# Design review: a minibinder for a Nostocales tetratricopeptide repeat protein

The target was a tetratricopeptide repeat protein from Nostocales, possibly a single domain of a longer chain.

Target sequence: MRRIGCYEEALFSYEKAIKIKIDYSMAWFGCGHALRDLKRYHEAIYCYDKCLELQPDFHWVWYTKARYHTLEGNIDLALESLNEAIELIADRYTELAKTEPIFDALREDIRFQKLIPN

The starting design was a 77-residue minibinder: SEDYIKEIVVIVAKLHVKLLELLQKGEKKGEPSEETKKALKILNILERLALLLYDGDDDDDEEIEEAMEELEEALEN

Folding the sequences together gives this model.
Amino acid sequence: MRRIGCYEEALFSYEKAIKIKIDYSMAWFGCGHALRDLKRYHEAIYCYDKCLELQPDFHWVWYTKARYHTLEGNIDLALESLNEAIELIADRYTELAKTEPIFDALREDIRFQKLIPN
Amino acid sequence: SEDYIKEIVVIVAKLHVKLLELLQKGEKKGEPSEETKKALKILNILERLALLLYDGDDDDDEEIEEAMEELEEALEN
Repeated sequence: MRRIGCYEEALFSYEKAIKIKIDYSMAWFGCGHALRDLKRYHEAIYCYDKCLELQPDFHWVWYTKARYHTLEGNIDLALESLNEAIELIADRYTELAKTEPIFDALREDIRFQKLIPN
Repeated sequence: SEDYIKEIVVIVAKLHVKLLELLQKGEKKGEPSEETKKALKILNILERLALLLYDGDDDDDEEIEEAMEELEEALEN
């Protein structure tokens, strides 16, 4: 039998946790991150969306969503998600976003500049 | 490093399943048993570990080790 990698094992376990308790936001969070580590970003965003339906104030998930929407070229959704994180904890996420290499693709967008003033 | 983090990620994920199964059984019985109270404490530690593991900050290693020590102690009692 072929050995399953660590991230596939984590994904399987969190999917099982969701079957036990579909409204357990940490299981959706775990699925999202396992899929992210497998580089399956579109599927990871789906899990992050489910996590945020259950816990809308999960500011780290909003910030993570913004990063991966940027990688997917979904600029409007990336900016919307980044705004949500900043509205929850402005000081933290404006500082993080200033130096985040993924967001280099956004720095000329006026909406990003308004969210992340110099 | 990465191998250490990968092993912890899997352990945390598997423990989540076990603890949710235990809590579901305890919920059906009504009043929380000592086993149910222990499971809730361990679940809290696992939630903190999951956040530390996925935050991506290399400076979190000490906090991860402390949480793993708390987990080990909770599992022994």

The site was mostly helical. It ran from the target's Arg2 and Arg3 past Cys6, Ala10, Tyr14 and Ala17 to the loop residues Ile20 and Tyr24, then continued over Met26, Phe29 and His33 toward Trp60. The binder's first helix lay along the stretch leading to the loop, and its second helix covered the loop tyrosine and the surface beyond.

All structures and binding outcomes here were computed predictions, not assay results. Each variant was built on the best design so far and compared with it.

## 1. A13L, H16W and D55G

With A13L, H16W and D55G, predicted binding was far weaker, and the binder could not be placed reliably. In the starting design, binder Ala13 sat against target Ala10 and Tyr14, binder His16 hydrogen-bonded to target Tyr24, and binder Asp55 formed a salt bridge with target Arg92. The larger side chains may have crowded the first helix's interface, while glycine removed the charge needed for the bridge.

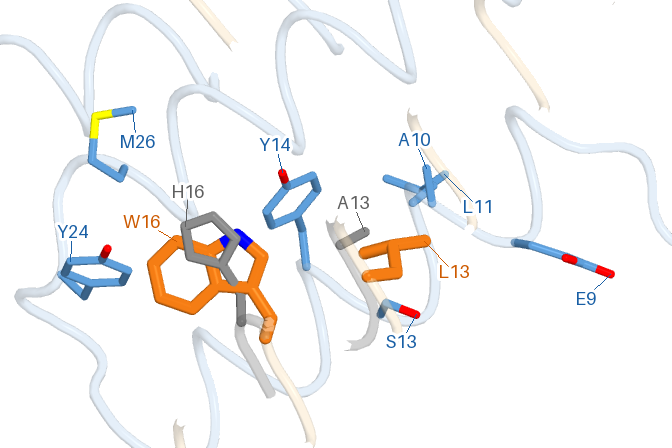
H16W and A13L overlaid on the earlier pose, with old side chains gray, new ones orange and target residues, including Ala10, Tyr14 and Tyr24, blue. Each close-up shows one of several predicted models, with close polar atoms joined by dashes; a bond that most other predictions lack is treated as absent in the text.

## 2. A13N, L20M and Q24V

The variant carrying A13N, L20M and Q24V was far inferior by the score and had no dependable pose. Binder Leu20 had rested on target Ala17, Ile20 and Tyr24, while binder Gln24 only grazed that isoleucine. Asparagine at binder position 13 may have pushed a polar amide into a tight space, though either other edit could have contributed.

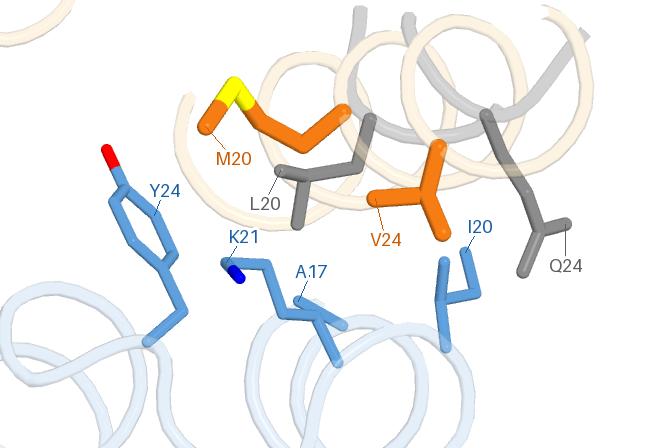
L20M and Q24V overlaid on the earlier pose, near target Ala17, Ile20 and Tyr24.

## 3. A13M, E47D and Y54I

Together, A13M, E47D and Y54I were expected to reduce affinity sharply, and no convincing complex emerged. On the binder's second helix, Glu47 had hydrogen-bonded to target Tyr24, and binder Tyr54 had leaned on target Phe29 and His33. The shorter aspartate and isoleucine might not have reached those partners, and methionine again added bulk at binder position 13.

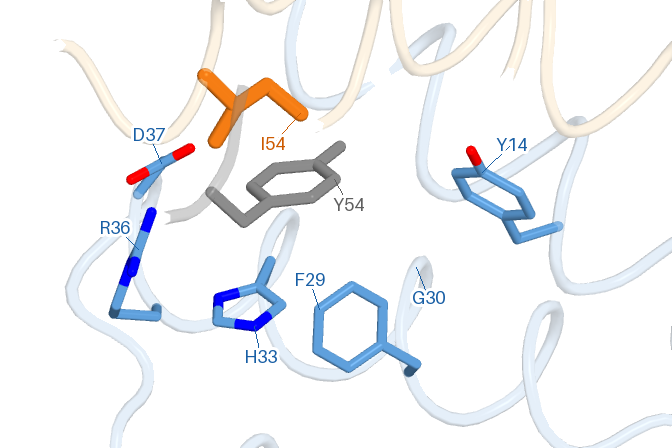
Y54I overlaid on the earlier pose, near target Tyr14, Phe29 and His33.

## 4. L51I

The single edit L51I left predicted binding essentially unchanged and was not kept. Leu51, on the binder's second helix, had touched target Met26, Phe29 and Phe58, whereas isoleucine made no lasting contact. That these hydrophobic contacts could be lost so cheaply suggested they contributed little.

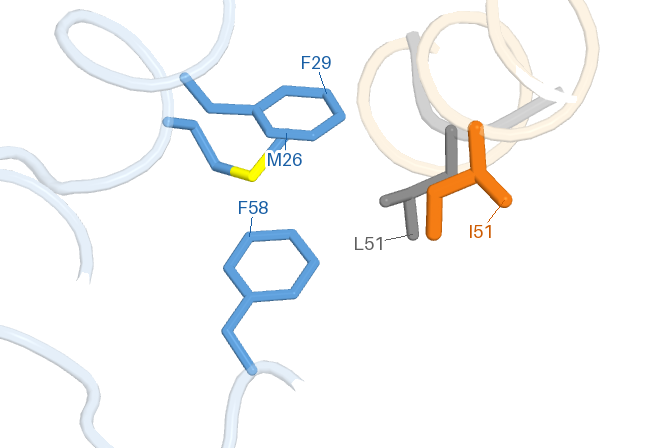
L51I beside target Met26, Phe29 and Phe58.

## 5. V10T, A13V and L43M

By the model, V10T, A13V and L43M made the design much less likely to bind, and its placement became uncertain. Binder Val10 had contacted target Cys6 and Glu9, and binder Leu43 had met target Tyr24. Even valine may have been too broad for binder position 13. Both valine and threonine also favor helices less than alanine does.

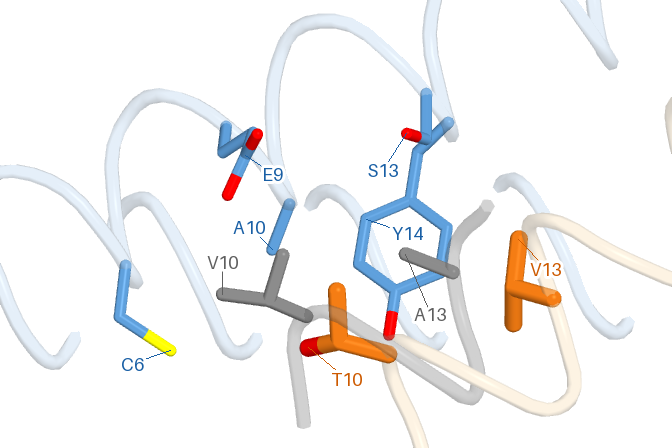
A13V and V10T beside target Cys6, Glu9, Ala10 and Tyr14.

## 6. V10A and D55E

Pairing V10A with D55E was expected neither to help nor to hurt, so the starting design stayed. Alanine at binder position 10 kept the contact with target Cys6 but lost target Glu9. Binder Glu55, like the aspartate before it, lay against target Trp60 and paired with target Arg92, as suited an edit that preserved charge.

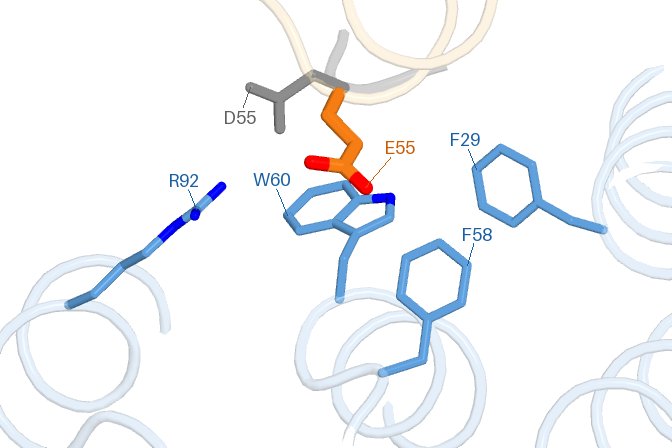
D55E beside target Phe58, Trp60 and Arg92.

## 7. K6A, H16L and L51V

The combination of K6A, H16L and L51V was expected to enhance affinity, and it became the best design so far. Binder Ala6 kept lysine's contacts with target Cys6 and Tyr7 and added target Arg3, which now also formed salt bridges with binder Glu2 and Asp3. Removing a positive charge near that arginine plausibly eased its approach.

Binder Leu16 stayed against target Tyr14 but lost histidine's hydrogen bond to target Tyr24, and binder Val51 only brushed target Phe58. The gain could not be assigned to any one edit, and all three were carried forward.

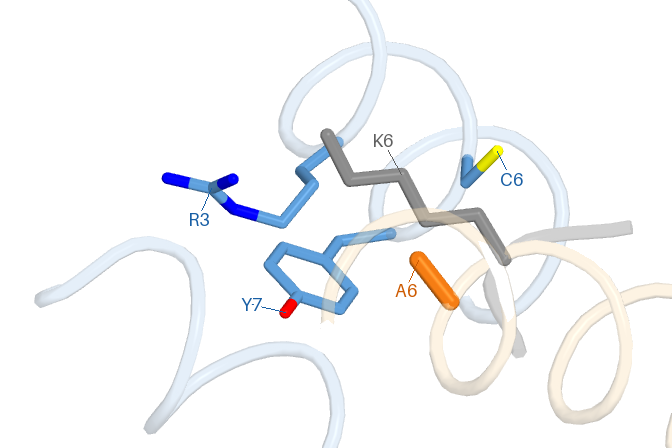
K6A beside target Arg3, Cys6 and Tyr7.

## 8. A50W and V51F

Predicted binding was weaker with A50W and V51F. Both original second-helix residues had scarcely reached the target. Binder Trp50 now hydrogen-bonded to target Tyr14 and pressed against target Met26, Phe29 and Gly30, while binder Phe51 met target Phe58 and Trp60. These added contacts did not explain the decline, though fitting neighboring large rings may have imposed strain.

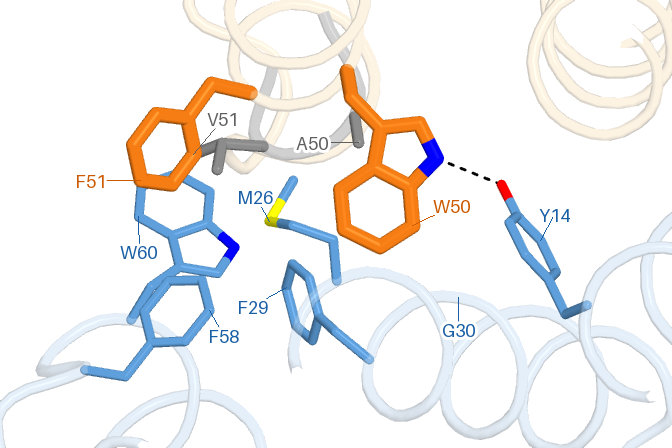
A50W and V51F among target Tyr14, Met26, Phe29, Phe58 and Trp60.

## 9. A13F and D57F

The edits A13F and D57F were expected to hurt badly, and no trustworthy pose was found. Binder Asp57 lay in a loop without a consistent target partner, so suspicion fell mainly on the ring introduced opposite target Ala10 and Tyr14. This fitted every earlier enlargement of binder Ala13, although none had been made alone.

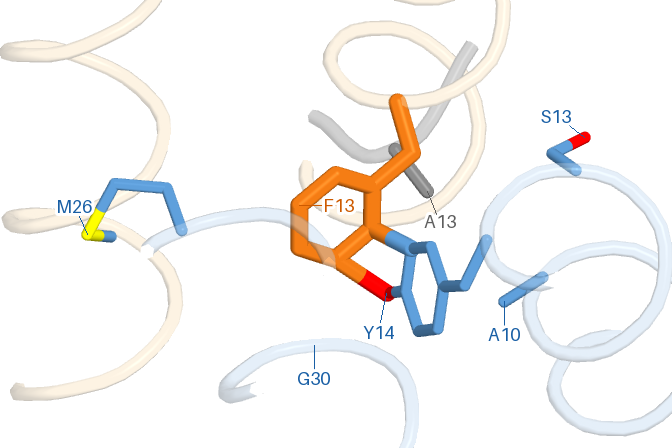
A13F beside target Ala10, Ser13 and Tyr14.

## 10. A6M and L20R

With A6M and L20R, the design was far less likely to bind, by the model, and lacked a reliable placement. Binder Ala6 had fitted against target Arg3, Cys6 and Tyr7, but the equally long lysine had been accommodated there, so size alone was a doubtful explanation. Arginine at binder position 20 may have suited the largely nonpolar patch of target Ala17, Ile20 and Tyr24 poorly.

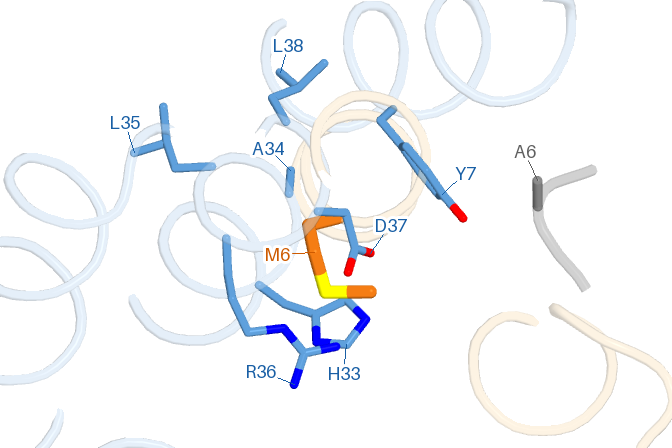
A6M overlaid on the earlier pose, with target Tyr7, His33, Ala34 and Asp37.

## 11. V17Y, Q24V and A50F

Introducing V17Y, Q24V and A50F gave a variant far inferior by the score, with no well-defined complex. Binder Val17 had nestled among target Ser13, Lys16 and Ala17, where tyrosine may not have fitted. Binder Gln24 and Ala50 had made only glancing contacts, but their replacements could also have been responsible.

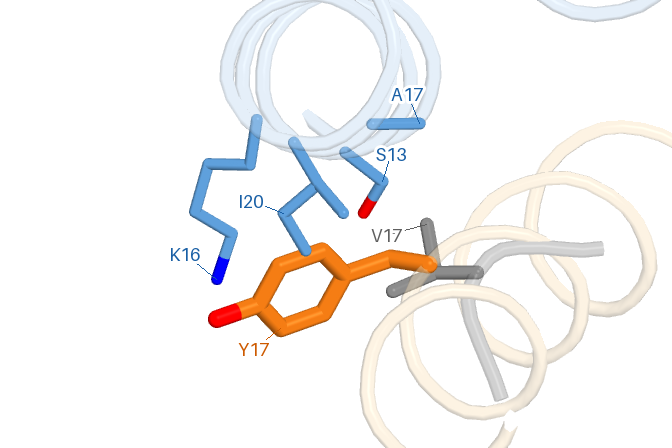
V17Y beside target Ser13, Lys16, Ala17 and Ile20.

## 12. D3Y and V9L

After D3Y and V9L, predicted affinity was about the same, and neither edit was retained. Tyrosine at binder position 3 gave up the salt bridge to target Arg3 and found no stable partner. Binder position 9 stayed marginal, skimming target Tyr14 instead of target Ala10. That particular salt bridge therefore appeared dispensable.

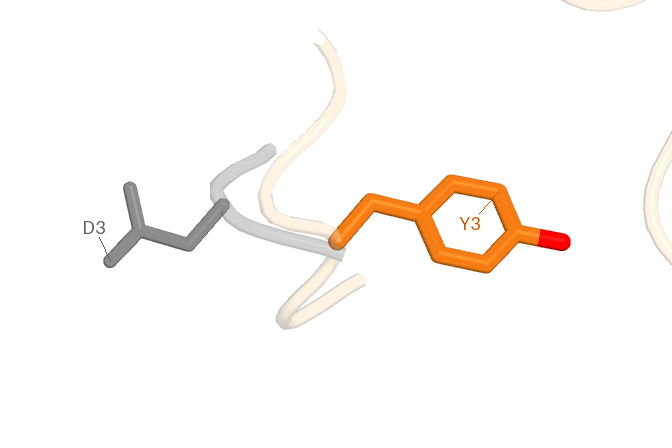
D3Y with the old binder overlaid on the new pose and no target residue near enough to draw.

## 13. D3E

On its own, D3E was roughly level by the score and was not adopted. The longer acid, near the start of the binder's first helix, touched target Arg3 without forming aspartate's salt bridge. Charge pairs at the edge of an interface often contribute little because water competes for them, which may have applied here.

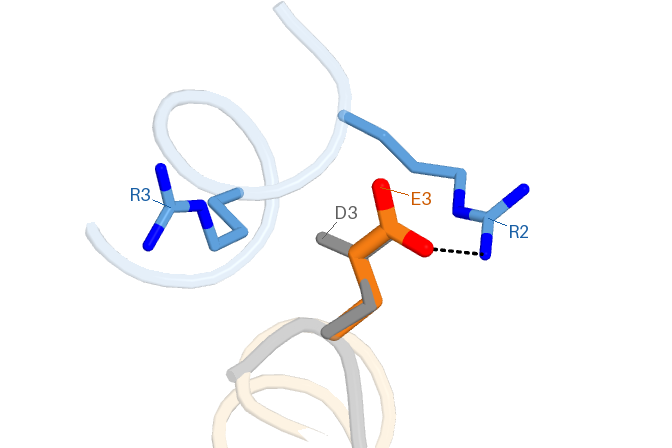
D3E beside target Arg2 and Arg3.

## 14. A6K, V17I and Q24L

Predicted binding became much weaker with A6K, V17I and Q24L, and the pose was unresolved. Lysine restored a positive charge near target Arg3, isoleucine added bulk against target Ser13, Lys16 and Ala17, and leucine replaced a polar side chain near target Ile20. Since the starting design had docked with that lysine, the other edits probably played a part.

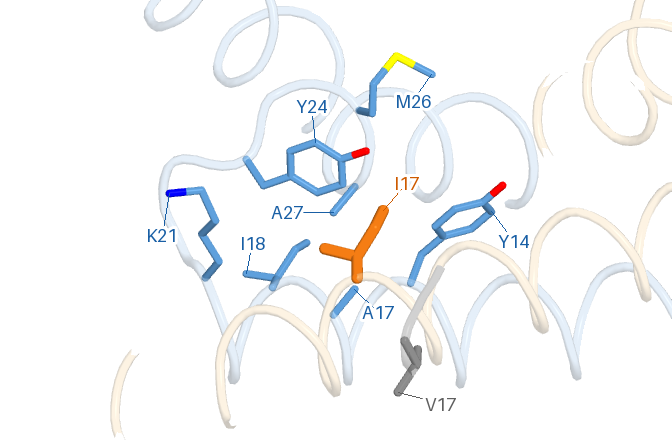
V17I overlaid on the earlier pose, with target Tyr14, Ala17, Ile18 and Tyr24.

## 15. L19V

The lone edit L19V was superior by the score, making this variant the best design so far. Neither leucine nor valine at this first-helix position held a contact with the target. Nearby, binder Leu16 switched from target Tyr14 to target Tyr24. The smaller side chain may have altered the binder's internal packing, but the contacts offered no direct explanation.

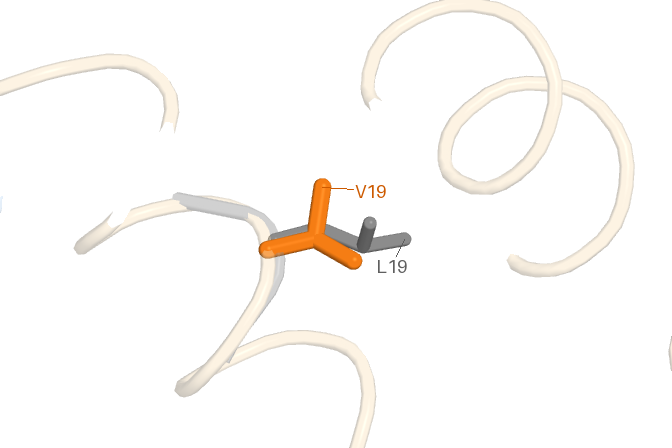
L19V, with no target residue near enough to draw.

## 16. E2Q and E47A

Combining E2Q with E47A was expected to reduce affinity greatly. Glutamine at binder position 2 lost the salt bridge to target Arg3. Binder Ala47 still touched target Met26 but could not supply glutamate's hydrogen bond to target Tyr24.

The pose shifted: binder Asn44 took over the bond to that tyrosine, binder Ala6 left target Arg3 and Tyr7, and binder Ala13 left target Ala10. At least one of the glutamates apparently helped to hold the helices in position.

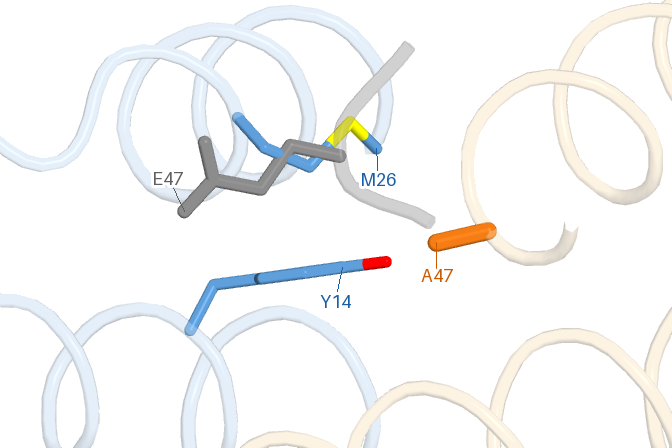
E47A near target Tyr14 and Met26, with the old binder overlaid on the new pose.

## 17. E2R and A50L

Predicted binding was stronger with E2R and A50L, and both edits were carried forward. Binder Leu50 settled against target Tyr14 and Met26, which alanine had hardly reached, and binder Tyr54 gained packing and a hydrogen bond with target Tyr14. Leucine plausibly filled a hydrophobic gap without the rigid bulk of the tryptophan or phenylalanine tried earlier, though its effect was not isolated.

Binder Arg2 only grazed target Arg3. Because the salt bridge was lost here too, E47A seemed the likelier cause of the decline in variant 16.

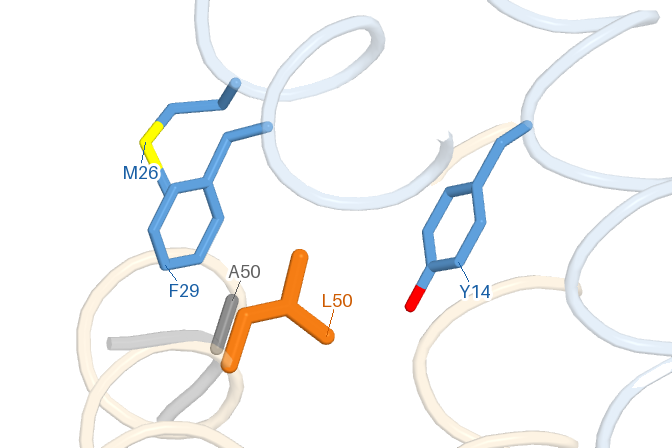
A50L beside target Tyr14, Met26 and Phe29.

## 18. D3E, V10A and D55E

With D3E, V10A and D55E, the design was about as likely to bind, by the model, and the edits were not kept. Binder Glu3 traded the salt bridge for simple contact with target Arg2 and Arg3, and binder Ala10 again lost target Glu9. Binder Glu55 reached target Trp60 and Arg92, whereas aspartate had by then become only loosely engaged. As before, these positions seemed tolerant of modest edits.

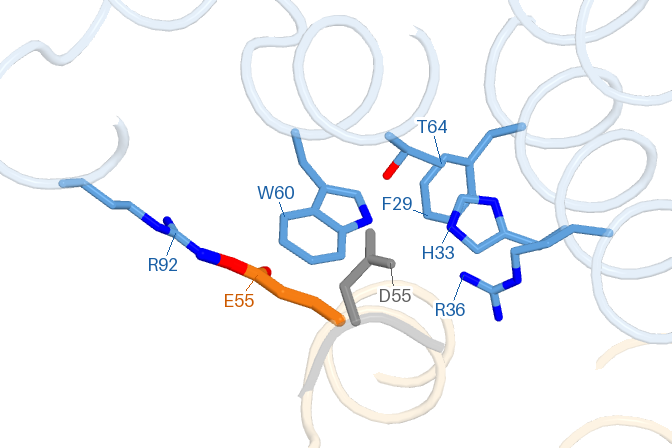
D55E beside target His33, Arg36, Trp60 and Arg92.

## The final design

Variant 17 was the overall best, with predicted binding far stronger than that of the starting design and a confidently modelled interface. It carried E2R, K6A, H16L, L19V, A50L and L51V.

Final sequence: SRDYIAEIVVIVAKLLVKVLELLQKGEKKGEPSEETKKALKILNILERLLVLLYDGDDDDDEEIEEAMEELEEALEN

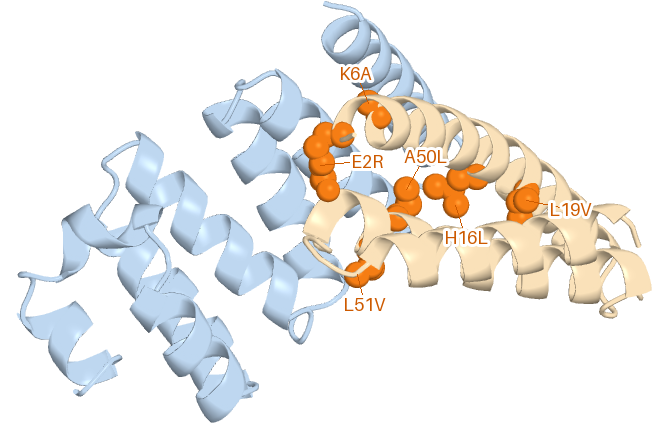
The final complex, with the target pale blue, the binder pale orange and side chains that differ from the start as orange spheres.

## What the predictions favored

On the binder's first helix, the predictions favored small residues close to the target helix and medium-sized hydrophobic ones toward its loop. Binder Ala6 faced target Cys6 and Tyr7, and binder Ala13 faced target Ala10 and Tyr14. The binder's Leu16, Val17 and Leu20 together covered the target's Tyr14, Ala17, Ile20 and Tyr24. Valine at binder position 19, outside the contact surface, gave the only gain traced to a single edit.

On the second helix, they favored hydrogen-bond partners for the target's tyrosines: binder Glu47 for target Tyr24, and binder Tyr54 for target Tyr14. Between them, binder Leu50 supplied an aliphatic side chain against target Tyr14 and Met26. Individual salt bridges to target Arg3 appeared optional, and binder positions 10, 51 and 55 accepted conservative edits.

The predictions argued most consistently against anything larger than alanine at binder position 13. They also disfavored variants that enlarged binder Val17, put a charge at position 20, made position 24 hydrophobic, shortened Glu47 or placed aromatic rings at positions 50 and 51. Each of these cautions came from combined edits, so the cost of any one alone remained an inference.